Biochemist: Our target is sarcoplasmic calcium binding protein isoform 2 from the earthworm Lumbricus terrestris, a calcium-binding protein of muscle. The binder is a 63-residue minibinder.
Target sequence: MSAFYLRKLKTYFVATDTDKDGVLTENDYHEMARRFIEIVKLDDAQGKKLHALAAKVWNDFFKGWATDGKSLTQDQLIASFLKRRSDPKFLESLKELMTVEFHVVDINKDGSIQLDEFTIMFRFHGIDAAHAKASFEAIDSNSDGVISLDEFLTAVVDFFTGEDEKSSSRLFWGPLV
Starting binder sequence: MNEEEYKQKLAEILAAFRRRFAAASGAEKAGVIREYILDQWFLRLEYSMDVFKYRRAEREGLQ

This is the structural model for those sequences.
């Protein structure tokens, strides 16, 4: 595996370790939900529904990778992606996960992501919003000013599987760490 | 829920919105629009979560 690929996975870990405790846990997804609730001004009942989604994402995708059933270190996350990098079952699960993220970000429900919505994604991940425009433009491959589901999924799959250091998908989660 | 159920619920949300918007005072209209947008958004997430669970179980051979 390349140093470039490792930098991408470290970047993803940083973007998901939202409470910055050095491990990925269910609480990181609840923190993302909390940030989104504050940005969008969801009421308490709506917030509880979003926290239920956060719990489901952790339980259905990441929990099984944790040897203690509760937390993933950066090395454990990287090892888990490396083991599954070429597995078609995993790639389908990854697309399903990222389809949920797409629909969270598509706040106005028009079937595509606009720059302001993409910027909100960076905010709830804790990625510096100053980088959102560059990342957005890199993923908007036909330059029509929106990101389609196809563009979003193509970019994120290439992020997690590709080795081309010049690929625009490298910016999906902001600048590499 | 399946796709047909999702479409039916989406139509019900639109119908309710139209009634509420027509009945709303000018000061109330922005809130009615916001509630409509959020109702659609949550319905989409519920639908995505149902599909997500089903496809995972299918790929793991639980069917």
């Amino acid at each position: 595996m390349s140093a470039f690929y490792l930098r991408k996975l470290k970047t993803y870990f940083v973007a998901t370790d939202t409470d910055k405790d050095g491990v990925l846990t269910e609480n990181d997804y609840h923190e993302m939900a909390r940030r989104f609730i504050e940005i969008v001004k969801l009421d308490d009942a709506q917030g509880k529904k979003l926290h239920a989604l956060a719990a489901k994402v952790w339980n259905d995708f990441f929990k099984g990778w944790a040897t203690d059933g509760k937390s993933l270190t950066q090395d454990q996350l990287i090892a888990s992606f490396l083991k599954r990098r070429s597995d078609p079952k995993f790639l389908e699960s990854l697309k399903e996960l990222m389809t949920v993220e797409f629909h969270v970000v598509d706040i106005n429900k028009d079937g595509s992501i606009q720059l302001d919505e993409f910027t909100i994604m960076f905010r709830f991940h804790g990625i510096d919003a100053a980088h959102a425009k560059a990342s957005f433009e890199a993923i908007d491959s036909n330059s029509d000013g929106v990101i389609s589901l196809d563009e979003f999924l193509t970019a994120v799959v290439d992020f997690f599987t590709g080795e081309d250091e010049k690929s625009s998908s490298r910016l999906f989660w902001g600048p590499l760490v | 829920m399946n796709e047909e159920e999702y479409k039916q619920k989406l139509a019900e949300i639109l119908a309710a919105f139209r009634r509420r918007f027509a009945a709303a005072s000018g000061a109330e209209k922005a809130g009615v629009i916001r509630e409509y947008i959020l109702d659609q958004w949550f319905l989409r997430l519920e639908y995505s979560m149902d599909v997500f669970k089903y496809r995972r179980a299918e790929r793991e051979g639980l069917q």
What does the site look like?

Structural biologist: It is mostly helical, with some loop. Target Phe36, Leu50, Leu53, Val57, Phe61, Leu97, Val100 and Val104 offer greasy surface. Around them lie basic residues such as Lys49, Lys56 and Lys109, and acidic ones such as Asp60, Glu96 and Asp106. The binder meets this surface with its second helix. Every effect on binding we discuss comes from a structure prediction model, not from a laboratory test. A candidate replaces the current lead only if it is predicted to be better.

Biochemist: The first candidate carries p.Trp41Tyr, on helix 2, and p.Leu62Arg, in a loop near the end. How does it fare?

Structural biologist: It is predicted to bind more weakly than the starting design. Trp41 packs on target Phe36 and Val104 and hydrogen-bonds to the backbone of His103 and Val104, while Leu62 has no steady contact. The model gives no reliable placement for the variant, so the cause, and each change's share, stay open.

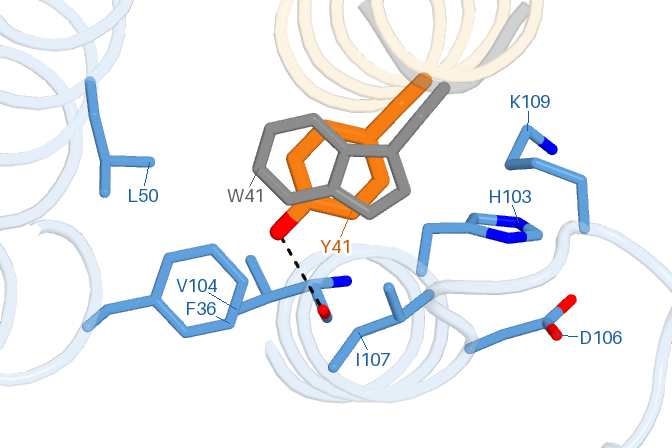
Close-up of p.Trp41Tyr, old side chain gray and new one orange, with target Phe36, Leu50, His103, Val104, Asp106, Ile107 and Lys109 in blue. The close-ups each come from a single predicted structure, whose polar contacts are dashed; the text goes by what most predictions agree on, which may be fewer bonds.

Biochemist: Next, p.Leu38Ile with p.Arg59Ile, both on helix 2?

Structural biologist: Predicted binding is reduced. Leu38 packs on target Leu42; Arg59 hydrogen-bonds to Ser93 and forms a salt bridge with Glu96. The new pose is unreliable, but isoleucine has no charge to offer Glu96, which probably hurts.

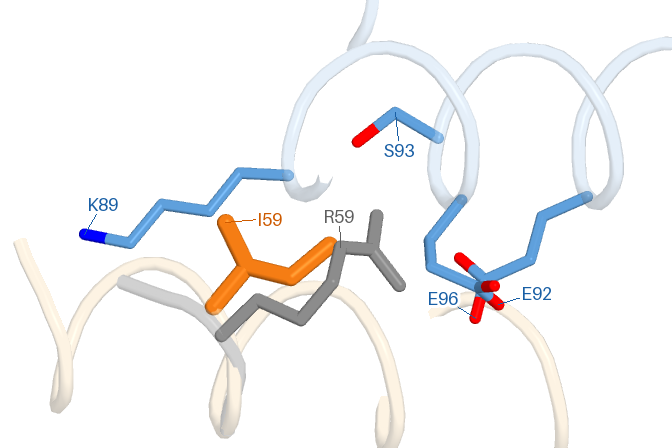
Close-up of p.Arg59Ile, laid onto the earlier design's pose, with target Lys89, Glu92, Ser93 and Glu96.

Biochemist: What about p.Tyr6Phe on helix 1 together with p.Leu45Ala on helix 2?

Structural biologist: This pair is predicted to be damaging. Tyr6 has no steady contact with the target, whereas Leu45 packs on target Leu53, His103 and Val104. Alanine is much smaller, so lost greasy contact is a likely reason, though the variant's pose is uncertain.

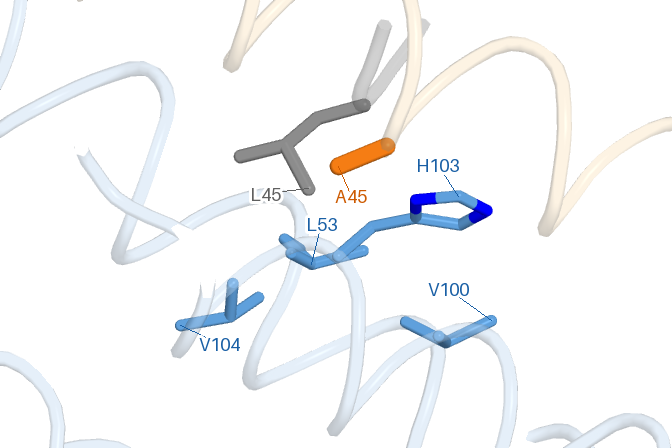
Close-up of p.Leu45Ala, with target Leu53, Val100, His103 and Val104.

Biochemist: Then p.Trp41Phe and p.Arg56Leu?

Structural biologist: The candidate falls behind the current lead, with weaker predicted binding. Phenylalanine stays aromatic but cannot make Trp41's side-chain hydrogen bonds to the backbone of His103 and Val104. Arg56 also gives up a hydrogen bond to the backbone of Asp60. Either loss may matter; the pair cannot separate them, and the new pose is not dependable.

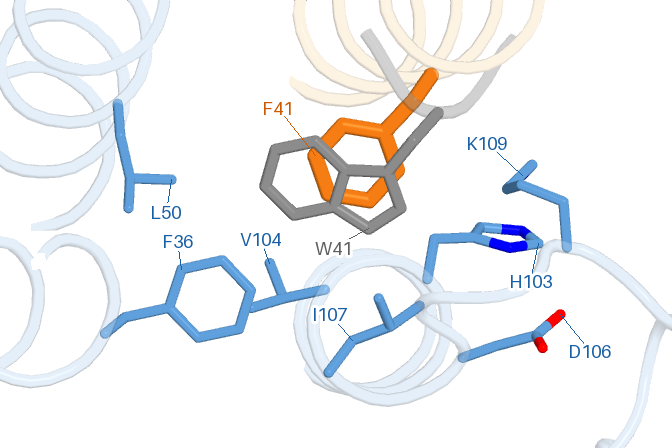
Close-up of p.Trp41Phe, with target Phe36, Leu50, His103, Val104, Asp106, Ile107 and Lys109.

Biochemist: And p.Phe42Tyr with p.Arg56Met?

Structural biologist: Again the model expects weaker binding. Phe42 packs on target Gln46 and Lys49, and Arg56 reaches Asp60. Methionine cannot replace arginine's charge or hydrogen bonding, which may contribute, but without a trustworthy pose the tyrosine's part is unclear.

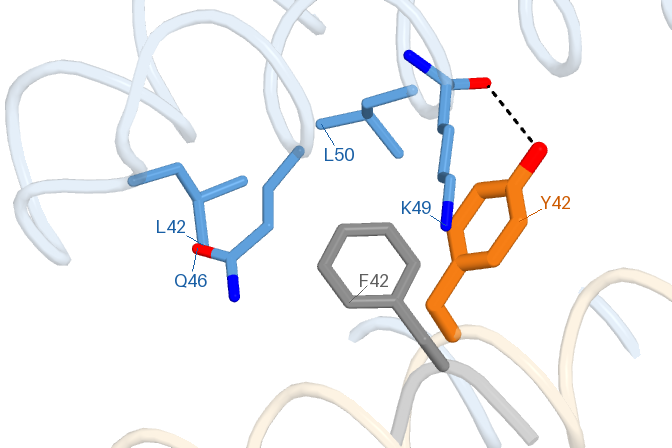
Close-up of p.Phe42Tyr, with target Leu42, Gln46, Lys49 and Leu50.

Biochemist: Now p.Trp41Phe comes with p.Arg55Gly.

Structural biologist: Predicted binding drops here too. Besides the change at 41, glycine removes the whole Arg55 side chain, which packs on target Glu96 and forms a salt bridge with it. Phenylalanine's missing hydrogen bonds are a plausible cause, but the pose is unreliable and the two changes are not separated.

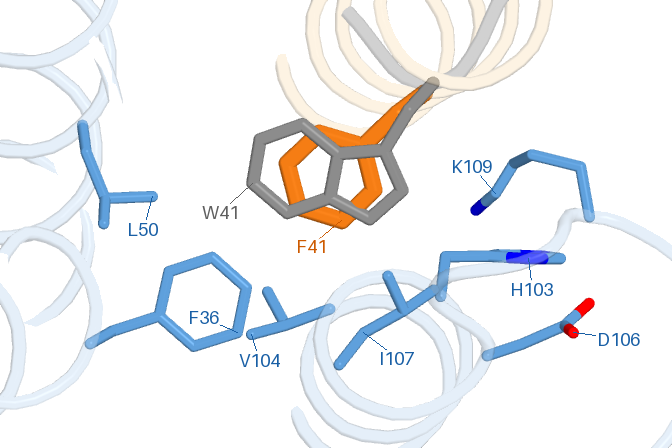
Close-up of p.Trp41Phe, with target Phe36, Leu50, His103, Val104, Asp106, Ile107 and Lys109.

Biochemist: How does p.Trp41Tyr do when paired with p.Lys53Arg?

Structural biologist: The candidate is predicted to bind more tightly, and both changes are carried forward. Tyr41 still packs on target Phe36 and Val104, adds Ile107, and keeps a hydrogen bond to the backbone of Val104. Lys53 had no steady contact; Arg53 forms a salt bridge with target Asp60, though it also sits near the like-charged Lys56. The new charge pairing probably helps, but the gain belongs to the pair.

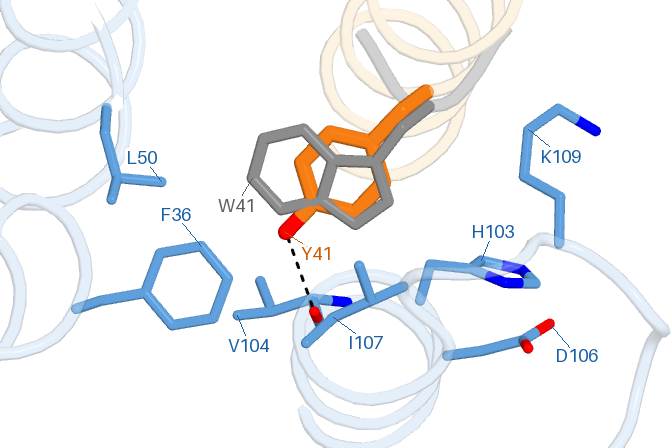
Close-up of p.Trp41Tyr, with target Phe36, Leu50, His103, Val104, Asp106, Ile107 and Lys109.

Biochemist: On that new lead, what does p.Leu43Ala do?

Structural biologist: Predicted binding is essentially unchanged, so the lead stays as it is. Neither side chain steadily touches the target, which probably explains the tolerance. Small gains in packing by Phe42 and Met49 bring no clear benefit.

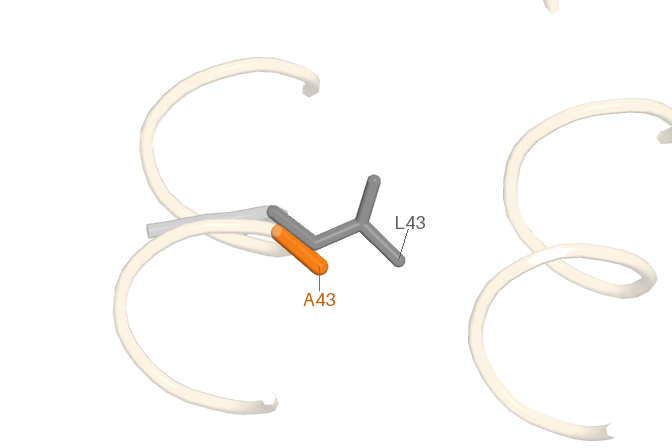
Close-up of p.Leu43Ala, with no target residue close enough to be drawn.

Biochemist: And p.Glu35Gln with p.Leu62Arg?

Structural biologist: This one is predicted to bind less well than the current lead. Gln35 only grazes target Gln46, and Arg62 finds no steady partner. Phe52 loses its packing on Leu97, but the contacts do not show why either change would cause that.

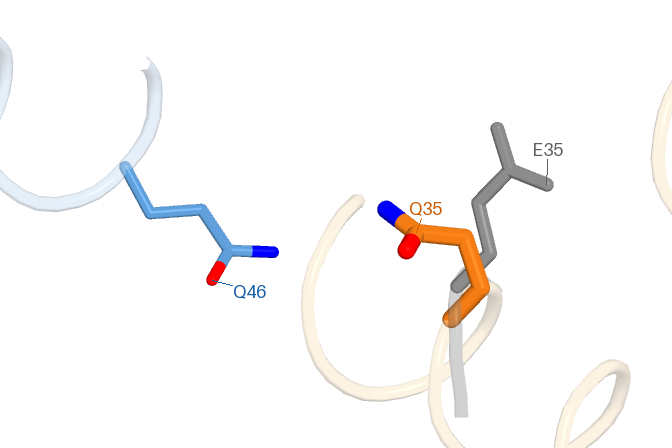
Close-up of p.Glu35Gln, with target Gln46.

Biochemist: Next come p.Ile37Asn and p.Arg56Ala.

Structural biologist: The predicted effect is damaging. Asn37, like Ile37, makes only marginal contact. Ala56 still packs on target Asp60 but loses the hydrogen bond to its backbone, and Arg53 and Met49 lose their contacts with Asp60 as well. Weaker engagement of Asp60 is a reasonable explanation, without settling which change is to blame.

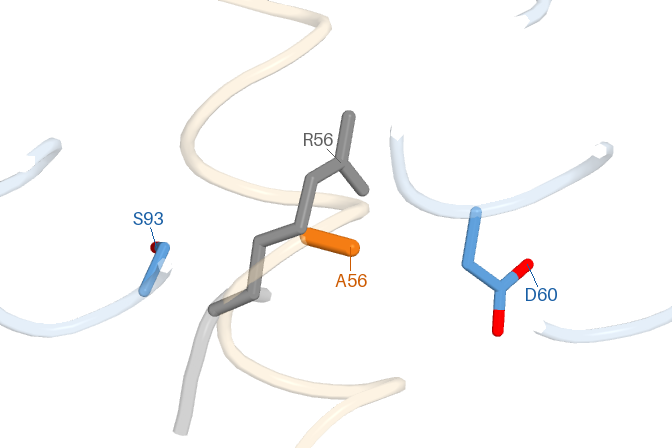
Close-up of p.Arg56Ala, with target Asp60 and Ser93.

Biochemist: What of p.Met49Tyr with p.Arg56Leu?

Structural biologist: Predicted binding is improved, and both changes join the lead. Tyr49 keeps Met49's packing on target Leu53, Lys56 and Val57, adds Val100, and hydrogen-bonds to Asp60 and to the backbone of Lys56. Leu56 packs on Asp60 but gives up Arg56's hydrogen bond. Tyrosine's mix of aromatic surface and polarity likely suits this spot, though the two changes are tested only together.

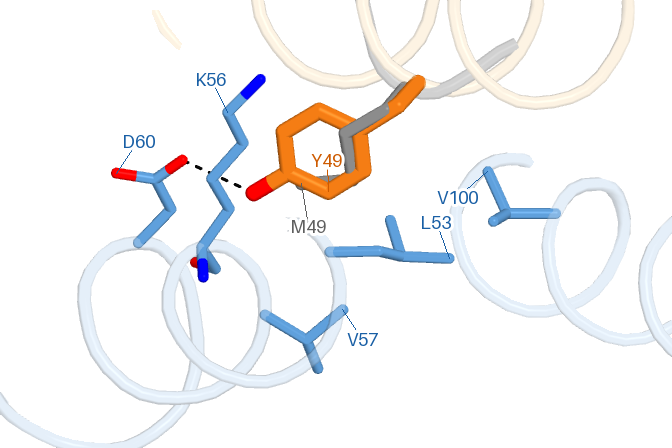
Close-up of p.Met49Tyr, with target Leu53, Lys56, Val57, Asp60 and Val100.

Biochemist: The following candidate has p.Tyr41Asp and p.Arg53Tyr.

Structural biologist: It is predicted to bind far more weakly. Tyr41 sits against target Phe36, Val104 and Ile107, and Arg53 pairs with Asp60. A small, charged aspartate is probably a poor substitute on that greasy patch, and Tyr53 cannot form the salt bridge. No dependable pose exists to apportion the damage.

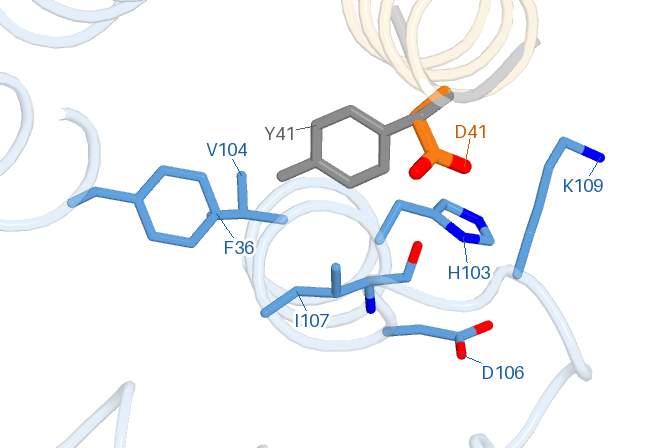
Close-up of p.Tyr41Asp, laid onto the earlier design's pose, with target Phe36, His103, Val104, Asp106, Ile107 and Lys109.

Biochemist: And p.Leu45Arg with p.Phe52Leu?

Structural biologist: A large loss of predicted binding follows. Leu45 packs on target His103 and Val104; Phe52 packs on Phe61, Glu96 and Leu97. A charge at 45 and the loss of an aromatic ring at 52 both look unfavorable, but the model cannot place the variant confidently.

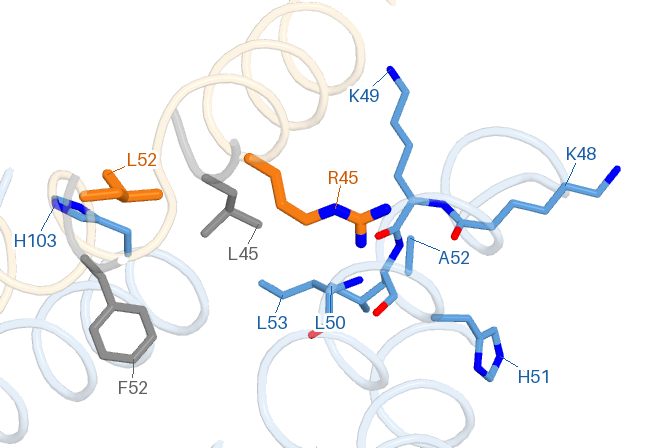
Close-up of p.Leu45Arg and p.Phe52Leu, laid onto the earlier design's pose, with target Lys48, Lys49, Leu50, His51, Ala52, Leu53 and His103.

Biochemist: Then p.Phe42Tyr and p.Tyr49Arg together?

Structural biologist: The pair is predicted to be severely damaging. Phe42 packs on target Leu42, Gln46, Lys49 and Leu50, while Tyr49 touches Lys56 and several greasy neighbors. Putting arginine near Lys56 probably brings charge repulsion, though the variant's pose is unreliable.

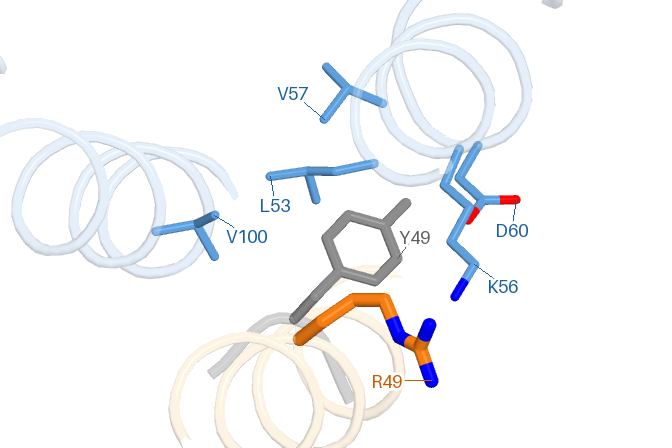
Close-up of p.Tyr49Arg, laid onto the earlier design's pose, with target Leu53, Lys56, Val57, Asp60 and Val100.

Biochemist: What if p.Phe42Tyr is made alone?

Structural biologist: By itself it still weakens predicted binding, though less drastically than that pair. Tyr42 gains a hydrogen bond to the backbone of target Gln46 and keeps packing on Gln46, Lys49 and Leu50, but loses Leu42. The added polar group probably fits this partly greasy pocket less well than plain phenylalanine.

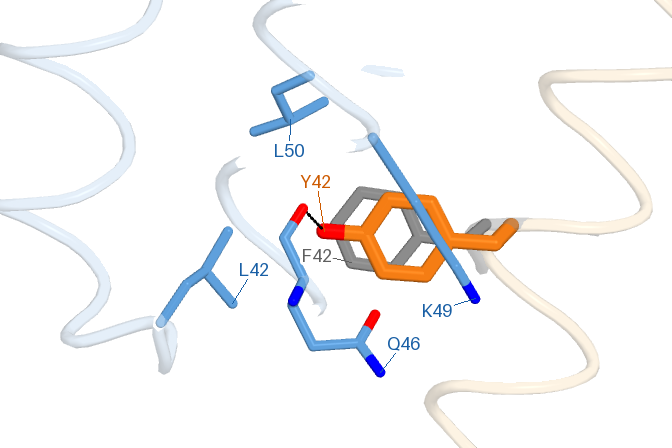
Close-up of p.Phe42Tyr, with target Leu42, Gln46, Lys49 and Leu50.

Biochemist: And p.Leu38Val alone?

Structural biologist: It is tolerated: the prediction is about level with the lead, which stays as it is. Val38 trades packing on target Leu42 for packing on Gln46. Both side chains are greasy and similar in size, a likely reason for the small effect, even though Arg34 loses its hydrogen bonds to the backbone of Val40 and Lys41.

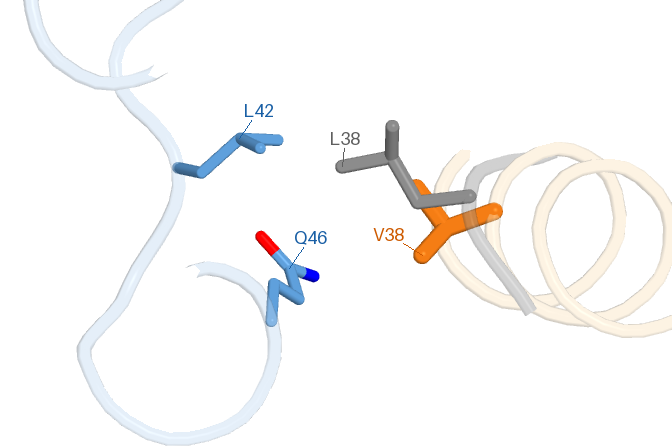
Close-up of p.Leu38Val, with target Leu42 and Gln46.

Biochemist: Now p.Tyr41His with p.Phe42Gln.

Structural biologist: Predicted binding collapses relative to the current lead. These neighbors cover target Phe36, Val104 and Ile107 on one side and Leu42 and Leu50 on the other. Two more polar side chains probably suit those surfaces poorly, but the pose is uncertain and the shares are unknown.

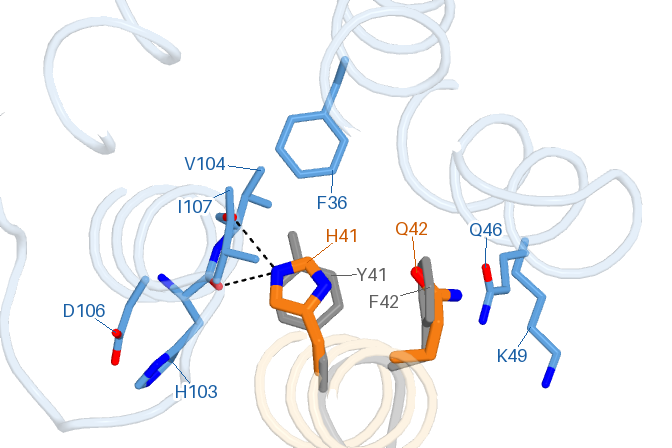
Close-up of p.Tyr41His and p.Phe42Gln, with target Phe36, Gln46, Lys49, His103, Val104, Asp106 and Ile107.

Biochemist: How about p.Arg55Gly on its own?

Structural biologist: It is predicted to be advantageous, and it is carried forward. In this lead Arg55 packs on target Glu96 without a salt bridge, and Gly55 hardly reaches it. Meanwhile Val51 now packs on Glu96 and Phe52 on Ser93. Removing a bulky side chain may make room for those neighbors.

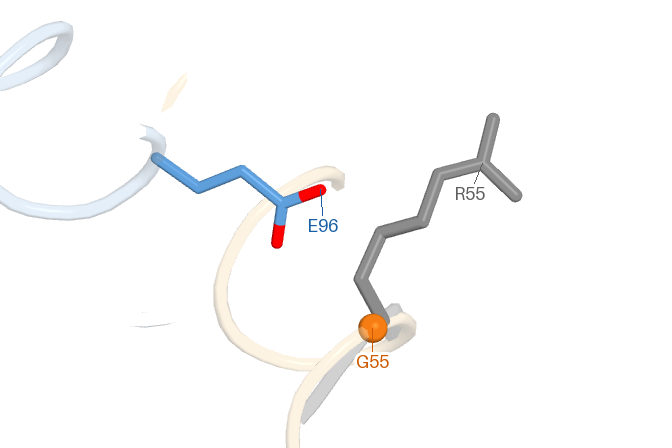
Close-up of p.Arg55Gly, with target Glu96.

Biochemist: And p.Ile37Ala?

Structural biologist: No real change is predicted, so the lead is kept. Ile37 has no steady contact and Ala37 only brushes target Lys109, so there is probably little here to lose.

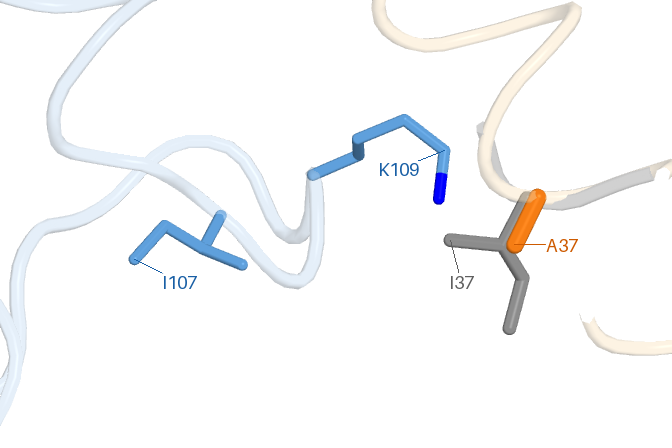
Close-up of p.Ile37Ala, with target Ile107 and Lys109.

Biochemist: Which design is the overall best, then?

Structural biologist: The one carrying p.Trp41Tyr, p.Met49Tyr, p.Lys53Arg, p.Arg55Gly and p.Arg56Leu. It is predicted to bind far more tightly than the starting design.
Best design sequence: MNEEEYKQKLAEILAAFRRRFAAASGAEKAGVIREYILDQYFLRLEYSYDVFRYGLAEREGLQ

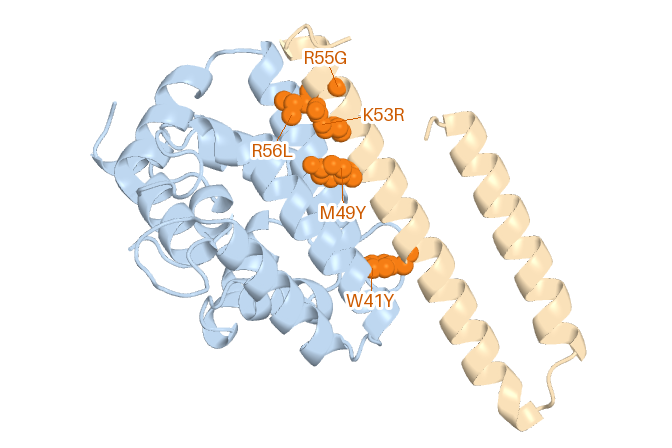
The whole final complex, target pale blue and binder pale orange, with the side chains that differ from the start as orange spheres.

Biochemist: So what does this target want from a binder?

Structural biologist: The predictions favor a helix with an aromatic and greasy core, framed by well-placed charges. Position 41 favors tyrosine, against target Phe36, Val104 and Ile107; phenylalanine, aspartate and histidine all appear in losing pairs. Position 42 favors phenylalanine, and here tyrosine loses even alone. Leucine at 45 and phenylalanine at 52 look worth keeping, though their replacements are tested only in pairs.

Tyrosine at 49 combines packing with hydrogen bonds near Lys56 and Asp60, and arginine at 53 answers Asp60's charge. Arginine at 59 pairs with Glu96 and is probably worth keeping. Glycine at 55 is favored on its own in the later lead. Leucine at 56 succeeds beside Tyr49 but not beside Phe41, so its own value is unsettled.

Positions 37, 38 and 43 tolerate the small greasy replacements tried alone, and offer little gain. What to avoid, as far as the predictions go, is polar or charged groups against the greasy patches, and extra positive charge beside Lys56 unless, like Arg53, it also has Asp60 to pair with.